Interviewer: The target is a ParA family protein from Eubacteriales, with this sequence: MKTISIVNLKGGVGKTVTAVNLAAILATDYEKRVLLVDVDHQGNASRYCGVNTEERGGLAALLTGGAVCYDEVVEMATMSGVDVIPADMSLATLGVDGGCTSQMAVRAMRDLRDAVIEDDSYDFIIFDCPPAFSQASIGAIAASSDVIIPLRIGRFEIEGMDELIEQIESVRKINPATRIAGALLTMWHNSPVQRDGEEYIRETCPVRVFRTMIRRTDKVDEAVFARKAVAEWSPTSAAARDYRAWVEELMEVL

The starting nanobody is: EVQLVESGGGLVQPGGSLTLSCAASGSDFSLYSVAWYRQAPGKKRELVAGILSSGSTFYMDSVKGRFTISRDNAKNSVYLQMNSLRAEDTAVYYCAAIDISYSINPEYWGQGTLVTVSS

This is the structural model for those sequences.
């Protein structure tokens, strides 16, 4: 069983699209049992997957002890074969109000992972993490074996990478097995400016950069509106093919 | 931040036509992709049609050939032309907008406009 955190430096880099489409491709193309955990209080992965916290409380209920077992808060995504623990705004206040300490979040996420292993219920857990570290985000990364960092191709897109590496190294004090699997370049289109940006990132990025890049296409926006994986919505689109190629590359290094 | 206001709903006979508008304020709407959804009484909200920031359009099968979506970026507006209306098109219609950044940043929603197709 593998645990993967999707973590970004900046908003607007395709983090949630990447997390959801990784989950869907693992479920459909590799026939894996996938649990997607929305760790972002904005709830973007939950919304894309067509789920919410209204019935069962989602991740916040699990972190605060309102739910004892993870299966009490699991919802079925609109993507076939993907289950989701949804998020909402209640995650934003947990650490501030004293309802959930970082120690509690780390324990809860570890206990989630260990319960899934014991139950043999999922082959993958994927955490869609927010850009800013929260108690839940720290817990997710500490429970993960692999961290993936989506980057948009552009000027200054690797700003903050050293700080993120330091933060992940600090989390390794809790889980020494946690590593950065790589950075994923997104929203690529073939132009001189984009080729220059790609070259710059590959020369200067302090972590592995995946060979596969995700091309920009309007089909991703369509798929989000339809609450479907891009490979299901538009299987021949550039982004669908690129995500499939990227997952193939990722599976070789996991 | 973007605020969306739908208008143009009303009562129309089967086979009739209606144009819905989604007007945006607060920022450059040309950077957003926009979709129309509808929710009939007792049913889940469903996607109807969309127009992307590029101007590219897509339609669900239930409305293809009858509905046309368009945008006027100078007016920060998106329009849904609904022709050959049927009783099953009766619903509250909502517009939603998302940023072109792939991040699924906050979806912005209007308050809805009621369309009733009835004889």
């Amino acid at each position: 069983m593998k645990t993967i955190s999707i973590v970004n430096l900046k908003g607007g880099v395709g983090k949630t699209v990447t997390a959801v489409n990784l989950a869907a491709i693992l479920a459909t193309d590799y026939e894996k049992r996938v649990l997607l955990v929305d760790v972002d209080h904005q709830g973007n992965a939950s919304r894309y997957c067509g789920v919410n916290t209204e019935e069962r409380g989602g991740l916040a209920a699990l972190l605060t002890g309102g739910a004892v077992c993870y299966d009490e808060v699991v919802e079925m995504a609109t993507m076939s074969g993907v289950d989701v623990i949804p998020a909402d705004m209640s995650l934003a206040t947990l650490g501030v109000d004293g309802g959930c300490t970082s120690q509690m979040a780390v324990r809860a996420m570890r206990d989630l992972r260990d319960a899934v292993i014991e139950d043999d219920s999922y082959d993958f857990i994927i955490f869609d993490c927010p850009p800013a570290f929260s108690q839940a985000s720290i817990g997710a990364i500490a429970a993960s074996s692999d961290v993936i960092i989506p980057l948009r191709i552009g000027r200054f897109e690797i700003e903050g990478m050293d700080e993120l590496i330091e933060q992940i190294e600090s989390v390794r004090k809790i889980n020494p097995a946690t590593r950065i699997a790589g950075a994923l370049l997104t929203m690529w289109h073939n132009s001189p400016v984009q080729r220059d940006g790609e070259e710059y990132i590959r020369e200067t990025c302090p972590v592995r950069v995946f060979r596969t890049m995700i091309r920009r296409t309007d089909k991703v926006d369509e798929a989000v509106f339809a609450r479907k994986a891009v490979a299901e919505w538009s299987p021949t689109s550039a982004a669908a093919r690129d995500y499939r190629a990227w997952v193939e590359e990722l599976m070789e290094v996991l | 931040e973007v605020q969306l206001v739908e208008s143009g709903g009303g009562l129309v006979q089967p086979g009739g036509s209606l144009t819905l508008s989604c007007a945006a304020s607060g920022s450059d709407f040309s950077l957003y992709s926009v979709a129309w959804y509808r929710q009939a009484p007792g049913k889940k909200r469903e996607l109807v049609a969309g127009i992307l920031s590029s101007g590219s359009t897509f339609y669900m099968d239930s409305v293809k050939g009858r509905f046309t979506i368009s945008r006027d970026n100078a007016k920060n507006s998106v329009y849904l032309q609904m022709n050959s209306l049927r009783a099953e098109d009766t619903a509250v219609y909502y517009c939603a907008a998302i940023d072109i950044s792939y991040s699924i940043n906050p979806e912005y929603w209007g308050q809805g406009t009621l369309v009733t197709v009835s004889s």

Every structure and every effect on binding discussed here comes from computation rather than measurement.

The first round is F58N, in the binder's CDR2, numbering sequentially along each chain. What happens?

Designer: It is predicted to be very harmful. In the starting design, our reference, Phe58 rests against the target's helical residues Glu222 and Phe225. With asparagine, the binder cannot be placed reliably, which suggests that a small polar amide is a poor substitute for the ring.

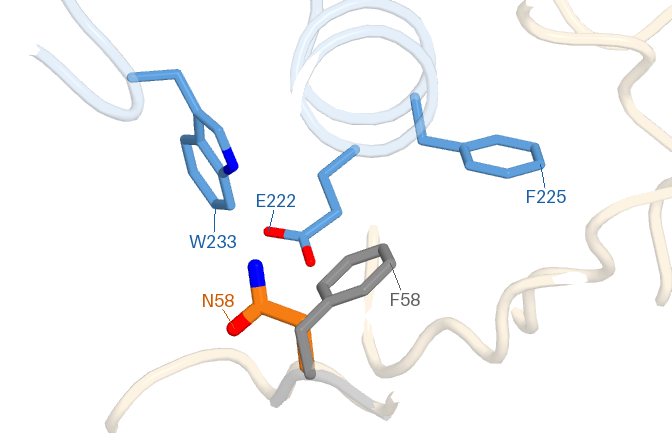
F58N is laid onto the earlier design's pose, with the old side chain gray, the new one orange, and target residues Glu222, Phe225 and Trp233 blue. The close-ups each come from a single predicted structure, whose polar contacts are dashed; the text goes by what most predictions agree on, which may be fewer bonds.

Interviewer: What about F58L, which keeps the position hydrophobic?

Designer: That is also a large predicted loss. No dependable binding arrangement emerges, so I cannot say what leucine touches. I infer that hydrophobicity alone is not enough, and that the target's Glu222 and Phe225 suit a broad, flat partner.

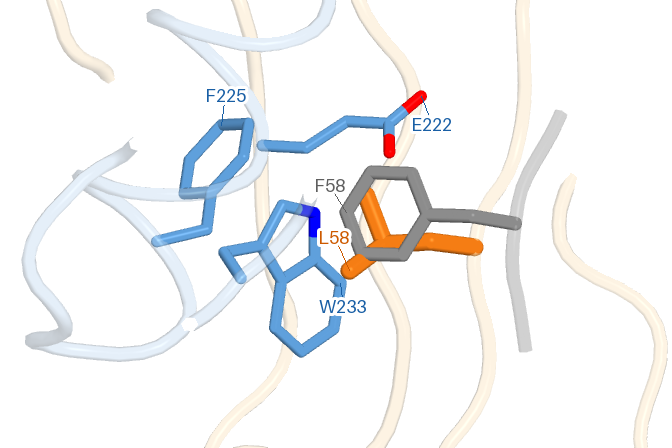
F58L is shown with target residues Glu222, Phe225 and Trp233.

Interviewer: How does L52N, also in CDR2, fare?

Designer: It is predicted to be tolerated, with essentially no change. Leu52 lies against the target's Asp218 and Glu222, while asparagine still touches Asp218 and hydrogen bonds to Glu222. The binder's Ser33 and Ile98 also gain contacts with the target's Asp221 and Val224, respectively. A polar group seems acceptable beside these acids, but the reference stays.

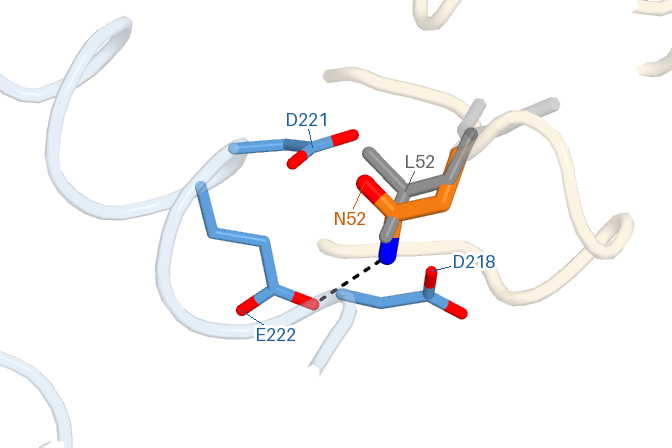
L52N is shown with target residues Asp218, Asp221 and Glu222.

Interviewer: And F58Y, which adds a hydroxyl to the ring?

Designer: Predicted binding is weaker. Tyrosine keeps the contact with the target's Glu222 but loses the one with Phe225. Accommodating the hydroxyl may pull the ring away from its aromatic neighbor.

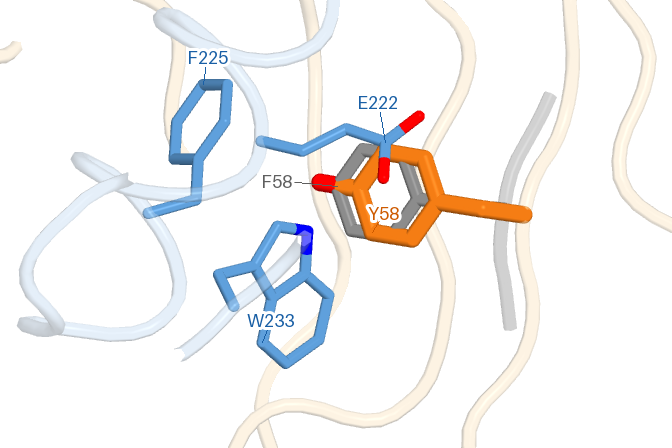
F58Y is shown with target residues Glu222, Phe225 and Trp233.

Interviewer: What does E107Q do in CDR3?

Designer: It is computed to be unfavorable. Glu107 forms salt bridges with the target's Arg47 and Arg227, whereas neutral glutamine holds no lasting contact. The binder shifts, and its Asn105 now hydrogen bonds to the target's Asn44 and touches Arg47. Those additions apparently cannot make up for the missing charge.

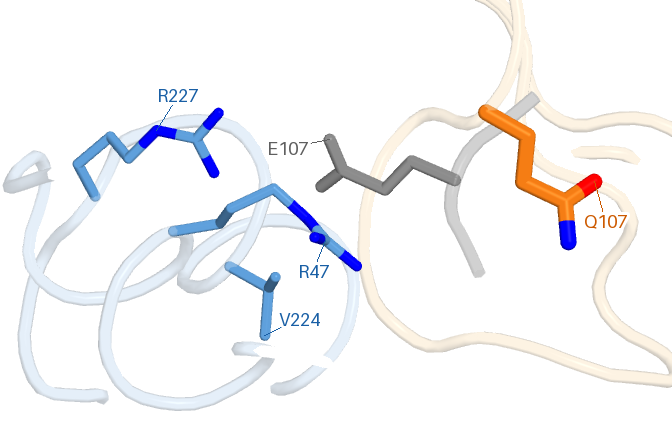
E107Q is shown with target residues Arg47, Val224 and Arg227.

Interviewer: Back in CDR2, what comes of L52F?

Designer: This replacement is predicted to be severely damaging. Phenylalanine touches the target's Asp218 and Glu222, as leucine does, and reaches Asp221 too. The contacts alone do not explain the loss, though a bulky ring might crowd these acids or shield them from water.

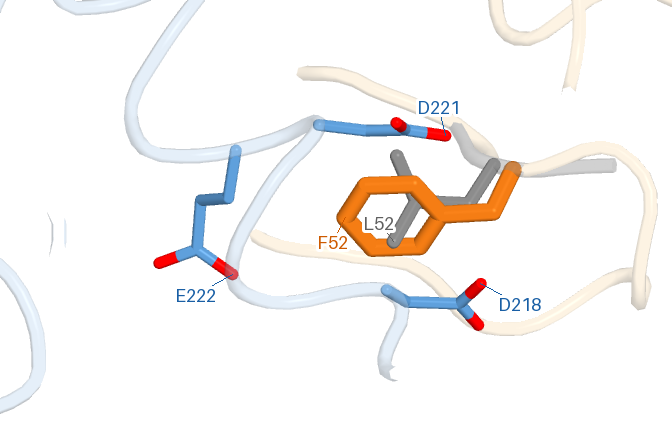
L52F is shown with target residues Asp218, Asp221 and Glu222.

Interviewer: How about Y102I in CDR3?

Designer: It is predicted to be harmless, about level with the reference, and is not kept. Tyr102 lies against the target's Met187, Arg216 and Val220, while isoleucine finds no consistent partner. The tyrosine's contacts therefore seem to contribute little in this design.

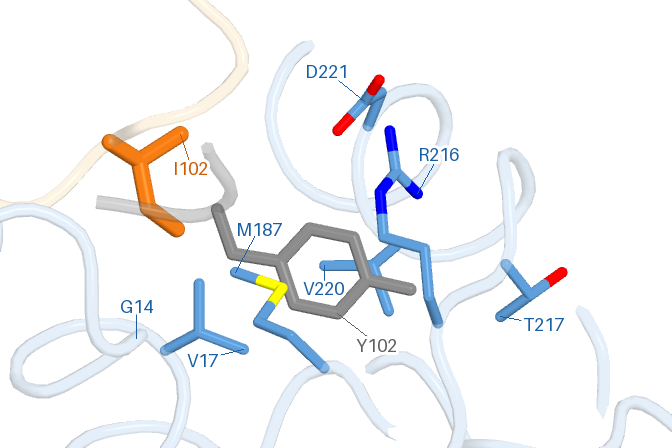
Y102I is shown with target residues including Met187, Arg216 and Val220.

Interviewer: What is the result for F58P?

Designer: Predicted binding is far weaker. Where phenylalanine meets the target's Glu222 and Phe225, the proline variant gives no trustworthy structure of the complex. Proline removes the aromatic ring and constrains the backbone, and either could matter.

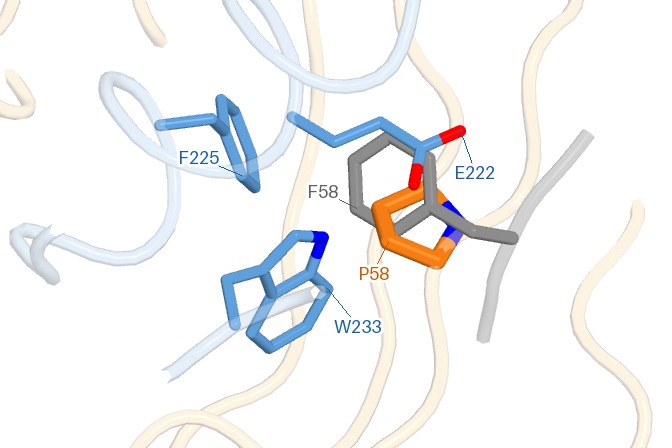
F58P is shown with target residues Glu222, Phe225 and Trp233.

Interviewer: Over in CDR1, what about S33Y?

Designer: That brings a large predicted loss. The small Ser33 sits against the target's Phe225, and with tyrosine the binder's placement becomes uncertain. The likely reading is that the new ring competes for the space Phe225 occupies.

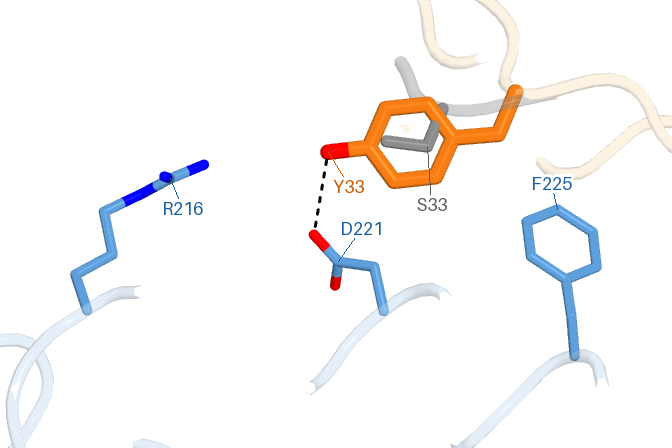
S33Y is shown with target residues Arg216, Asp221 and Phe225.

Interviewer: What happens with S103D in CDR3?

Designer: It is predicted to be helpful, and this variant becomes the reference. Ser103 only grazes the target's Gly12, Gly14 and Asn44. Aspartate settles against both glycines and hydrogen bonds to the backbone of the target's Lys15. Here a glycine-rich loop runs into a helix, an arrangement whose backbone NH groups often hold anions, so a carboxylate plausibly suits it.

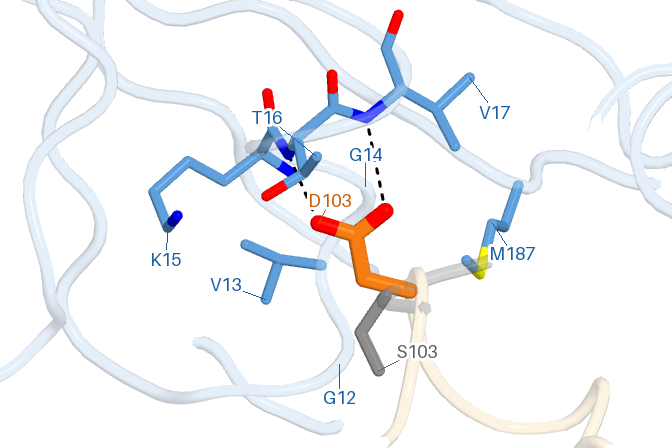
S103D is shown with target residues including Gly12, Gly14, Lys15 and Thr16.

Interviewer: With Asp103 in the binder, how does F58S do?

Designer: It is computed to be highly unfavorable. In this reference, Phe58 contacts the target's Glu222, Phe225 and Trp233. The serine variant has no reliable docked position, probably because so short a side chain cannot cover that surface.

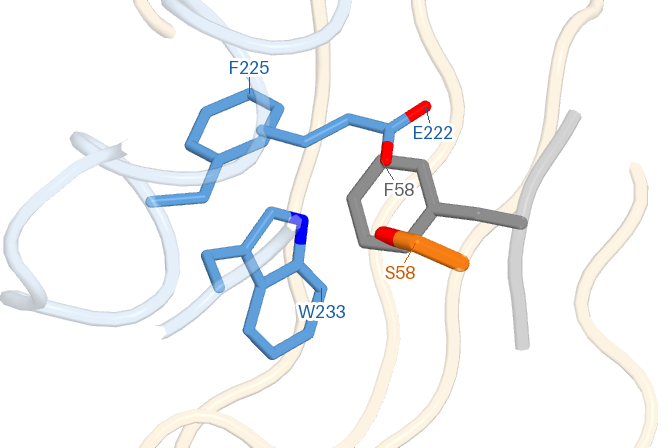
F58S is shown with target residues Glu222, Phe225 and Trp233.

Interviewer: And A35I, in CDR1?

Designer: Predicted binding is much weaker. Isoleucine touches the target's Phe225 just as alanine does, but the binder's framework residues Tyr37 and Leu47 both lose their packing against that ring. The extra bulk appears to keep Phe225 from seating fully among them.

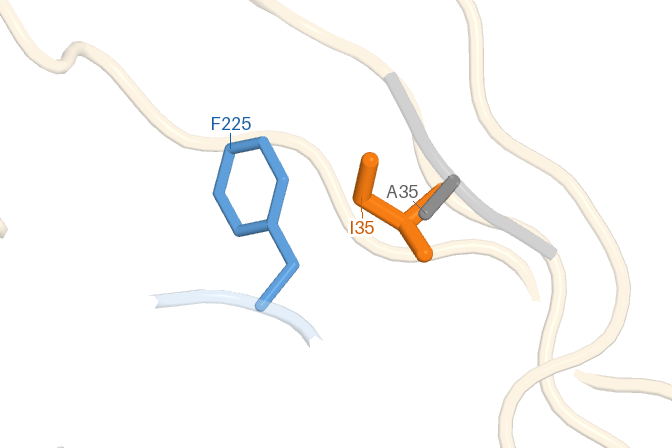
A35I is shown with target residue Phe225.

Interviewer: What does F58Y give on the current reference?

Designer: This time the predicted loss is large. Tyrosine retains the target's Glu222 and Trp233 as partners but again loses Phe225. Seeing that in both backgrounds supports the inference that the contact between the two phenylalanines matters.

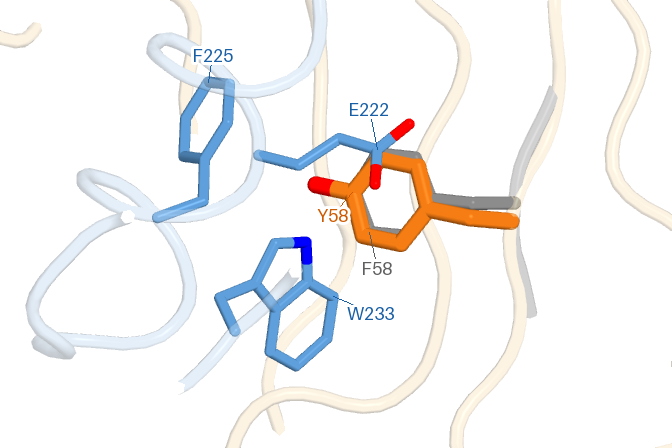
F58Y is shown beside target residues Glu222, Phe225 and Trp233.

Interviewer: How does S54R in CDR2 turn out?

Designer: It is predicted to be advantageous, so Arg54 joins Asp103 in the reference. Serine's hydrogen bond to the target's Asp218 gives way to a salt bridge with the same residue. The arginine also comes near the target's positively charged Arg216, but in this round the attraction seems to outweigh the repulsion.

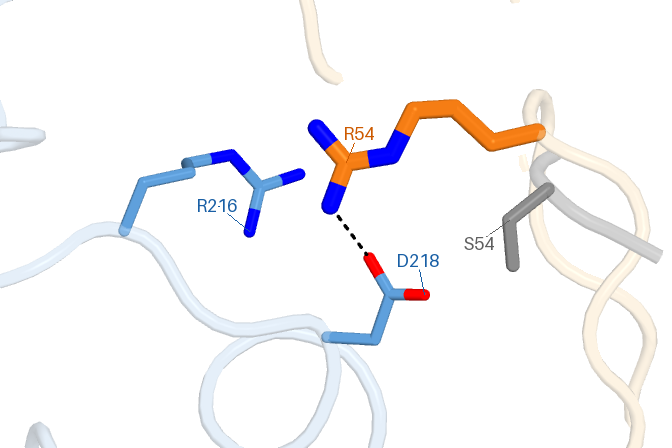
S54R is shown with target residues Arg216 and Asp218.

Interviewer: What about N105G in CDR3?

Designer: That is a predicted gain, and it is carried forward. Asn105 only brushes the target's Asn44, and glycine has similarly faint contact with Asn44 and Arg47. The clearer changes lie nearby. The binder's Tyr102 gains a hydrogen bond from its own backbone to that of the target's Gly14, and leans on the target's Arg152, while the binder's Glu107 loses its salt bridge to Arg47. Glycine's backbone freedom may let the loop settle more comfortably.

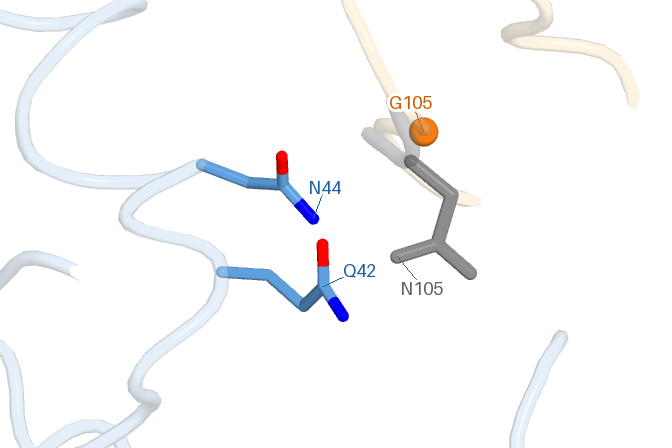
N105G is shown with target residues Gln42 and Asn44.

Interviewer: In the same loop, what does I100L do?

Designer: Predicted binding is about unchanged, so Ile100 stays. Both isomers contact the target's Asp221, Val224 and Phe225. The binder's Glu107 regains its salt bridge with the target's Arg47, while Tyr102 loses its backbone bond to the target's Gly14, and these changes may offset each other.

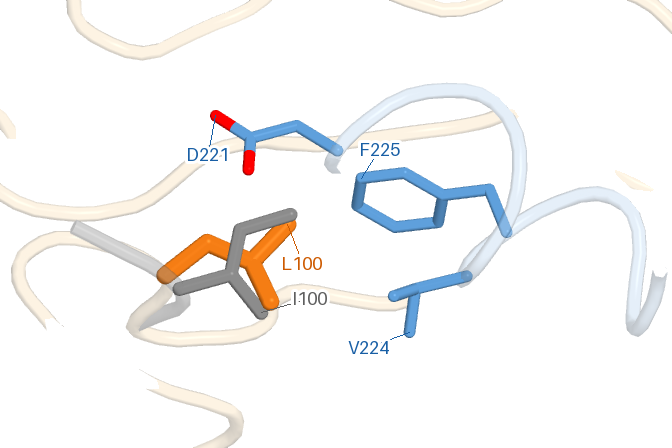
I100L is shown with target residues Asp221, Val224 and Phe225.

Interviewer: And R54S, which restores the serine?

Designer: It is predicted to be tolerated, with no clear difference, and the reference keeps Arg54. In this background the arginine rests against the target's Arg216 with no salt bridge to Asp218, which instead accepts a hydrogen bond from the binder's Ser56. After the replacement, Ser54 makes that bond and Ser56 loses it. Asp218 has a partner either way, so arginine's earlier advantage seems to depend on context.

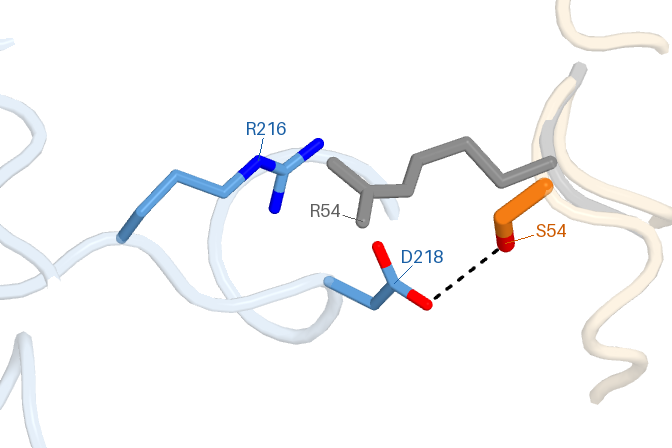
R54S is shown with target residues Arg216 and Asp218.

Interviewer: Which design ranks best overall?

Designer: The one carrying S54R/S103D/N105G. Its predicted binding is far stronger than that of the starting design, and its interface is modelled with confidence. Its sequence is: EVQLVESGGGLVQPGGSLTLSCAASGSDFSLYSVAWYRQAPGKKRELVAGILSRGSTFYMDSVKGRFTISRDNAKNSVYLQMNSLRAEDTAVYYCAAIDISYDIGPEYWGQGTLVTVSS

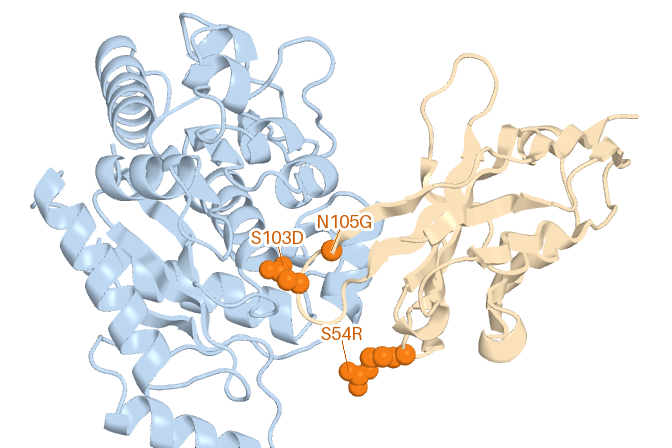
The whole complex is shown with the target pale blue, the binder pale orange, and the S54R/S103D/N105G side chains as orange spheres.

Interviewer: So what does this target want from a binder?

Designer: Above all, the predictions favor a close-fitting pocket around the target's Phe225, lined by the binder's Ser33, Ala35, Tyr37, Leu47, Phe58, Ile98 and Ile100. They favor small side chains at 33 and 35, and phenylalanine at 58 over every alternative tried, even tyrosine. Position 100 accepts either isoleucine or leucine.

In CDR3, they favor aspartate at 103, which in the best design hydrogen bonds to the backbone of the target's Lys15, Thr16 and Val17, along with glycine at 105 and a negative charge at 107 facing the target's Arg227. The binder's Ile104 also sits against the target, although no replacement tests its importance.

Other binder positions look more forgiving in the backgrounds tried: 52 takes leucine or asparagine, 102 takes tyrosine or isoleucine, and 54 takes arginine or serine about equally once Gly105 is present. What the predictions disfavor is crowding the pocket for Phe225, altering the ring at 58, putting phenylalanine at 52 against the target's acidic patch, and neutralizing Glu107.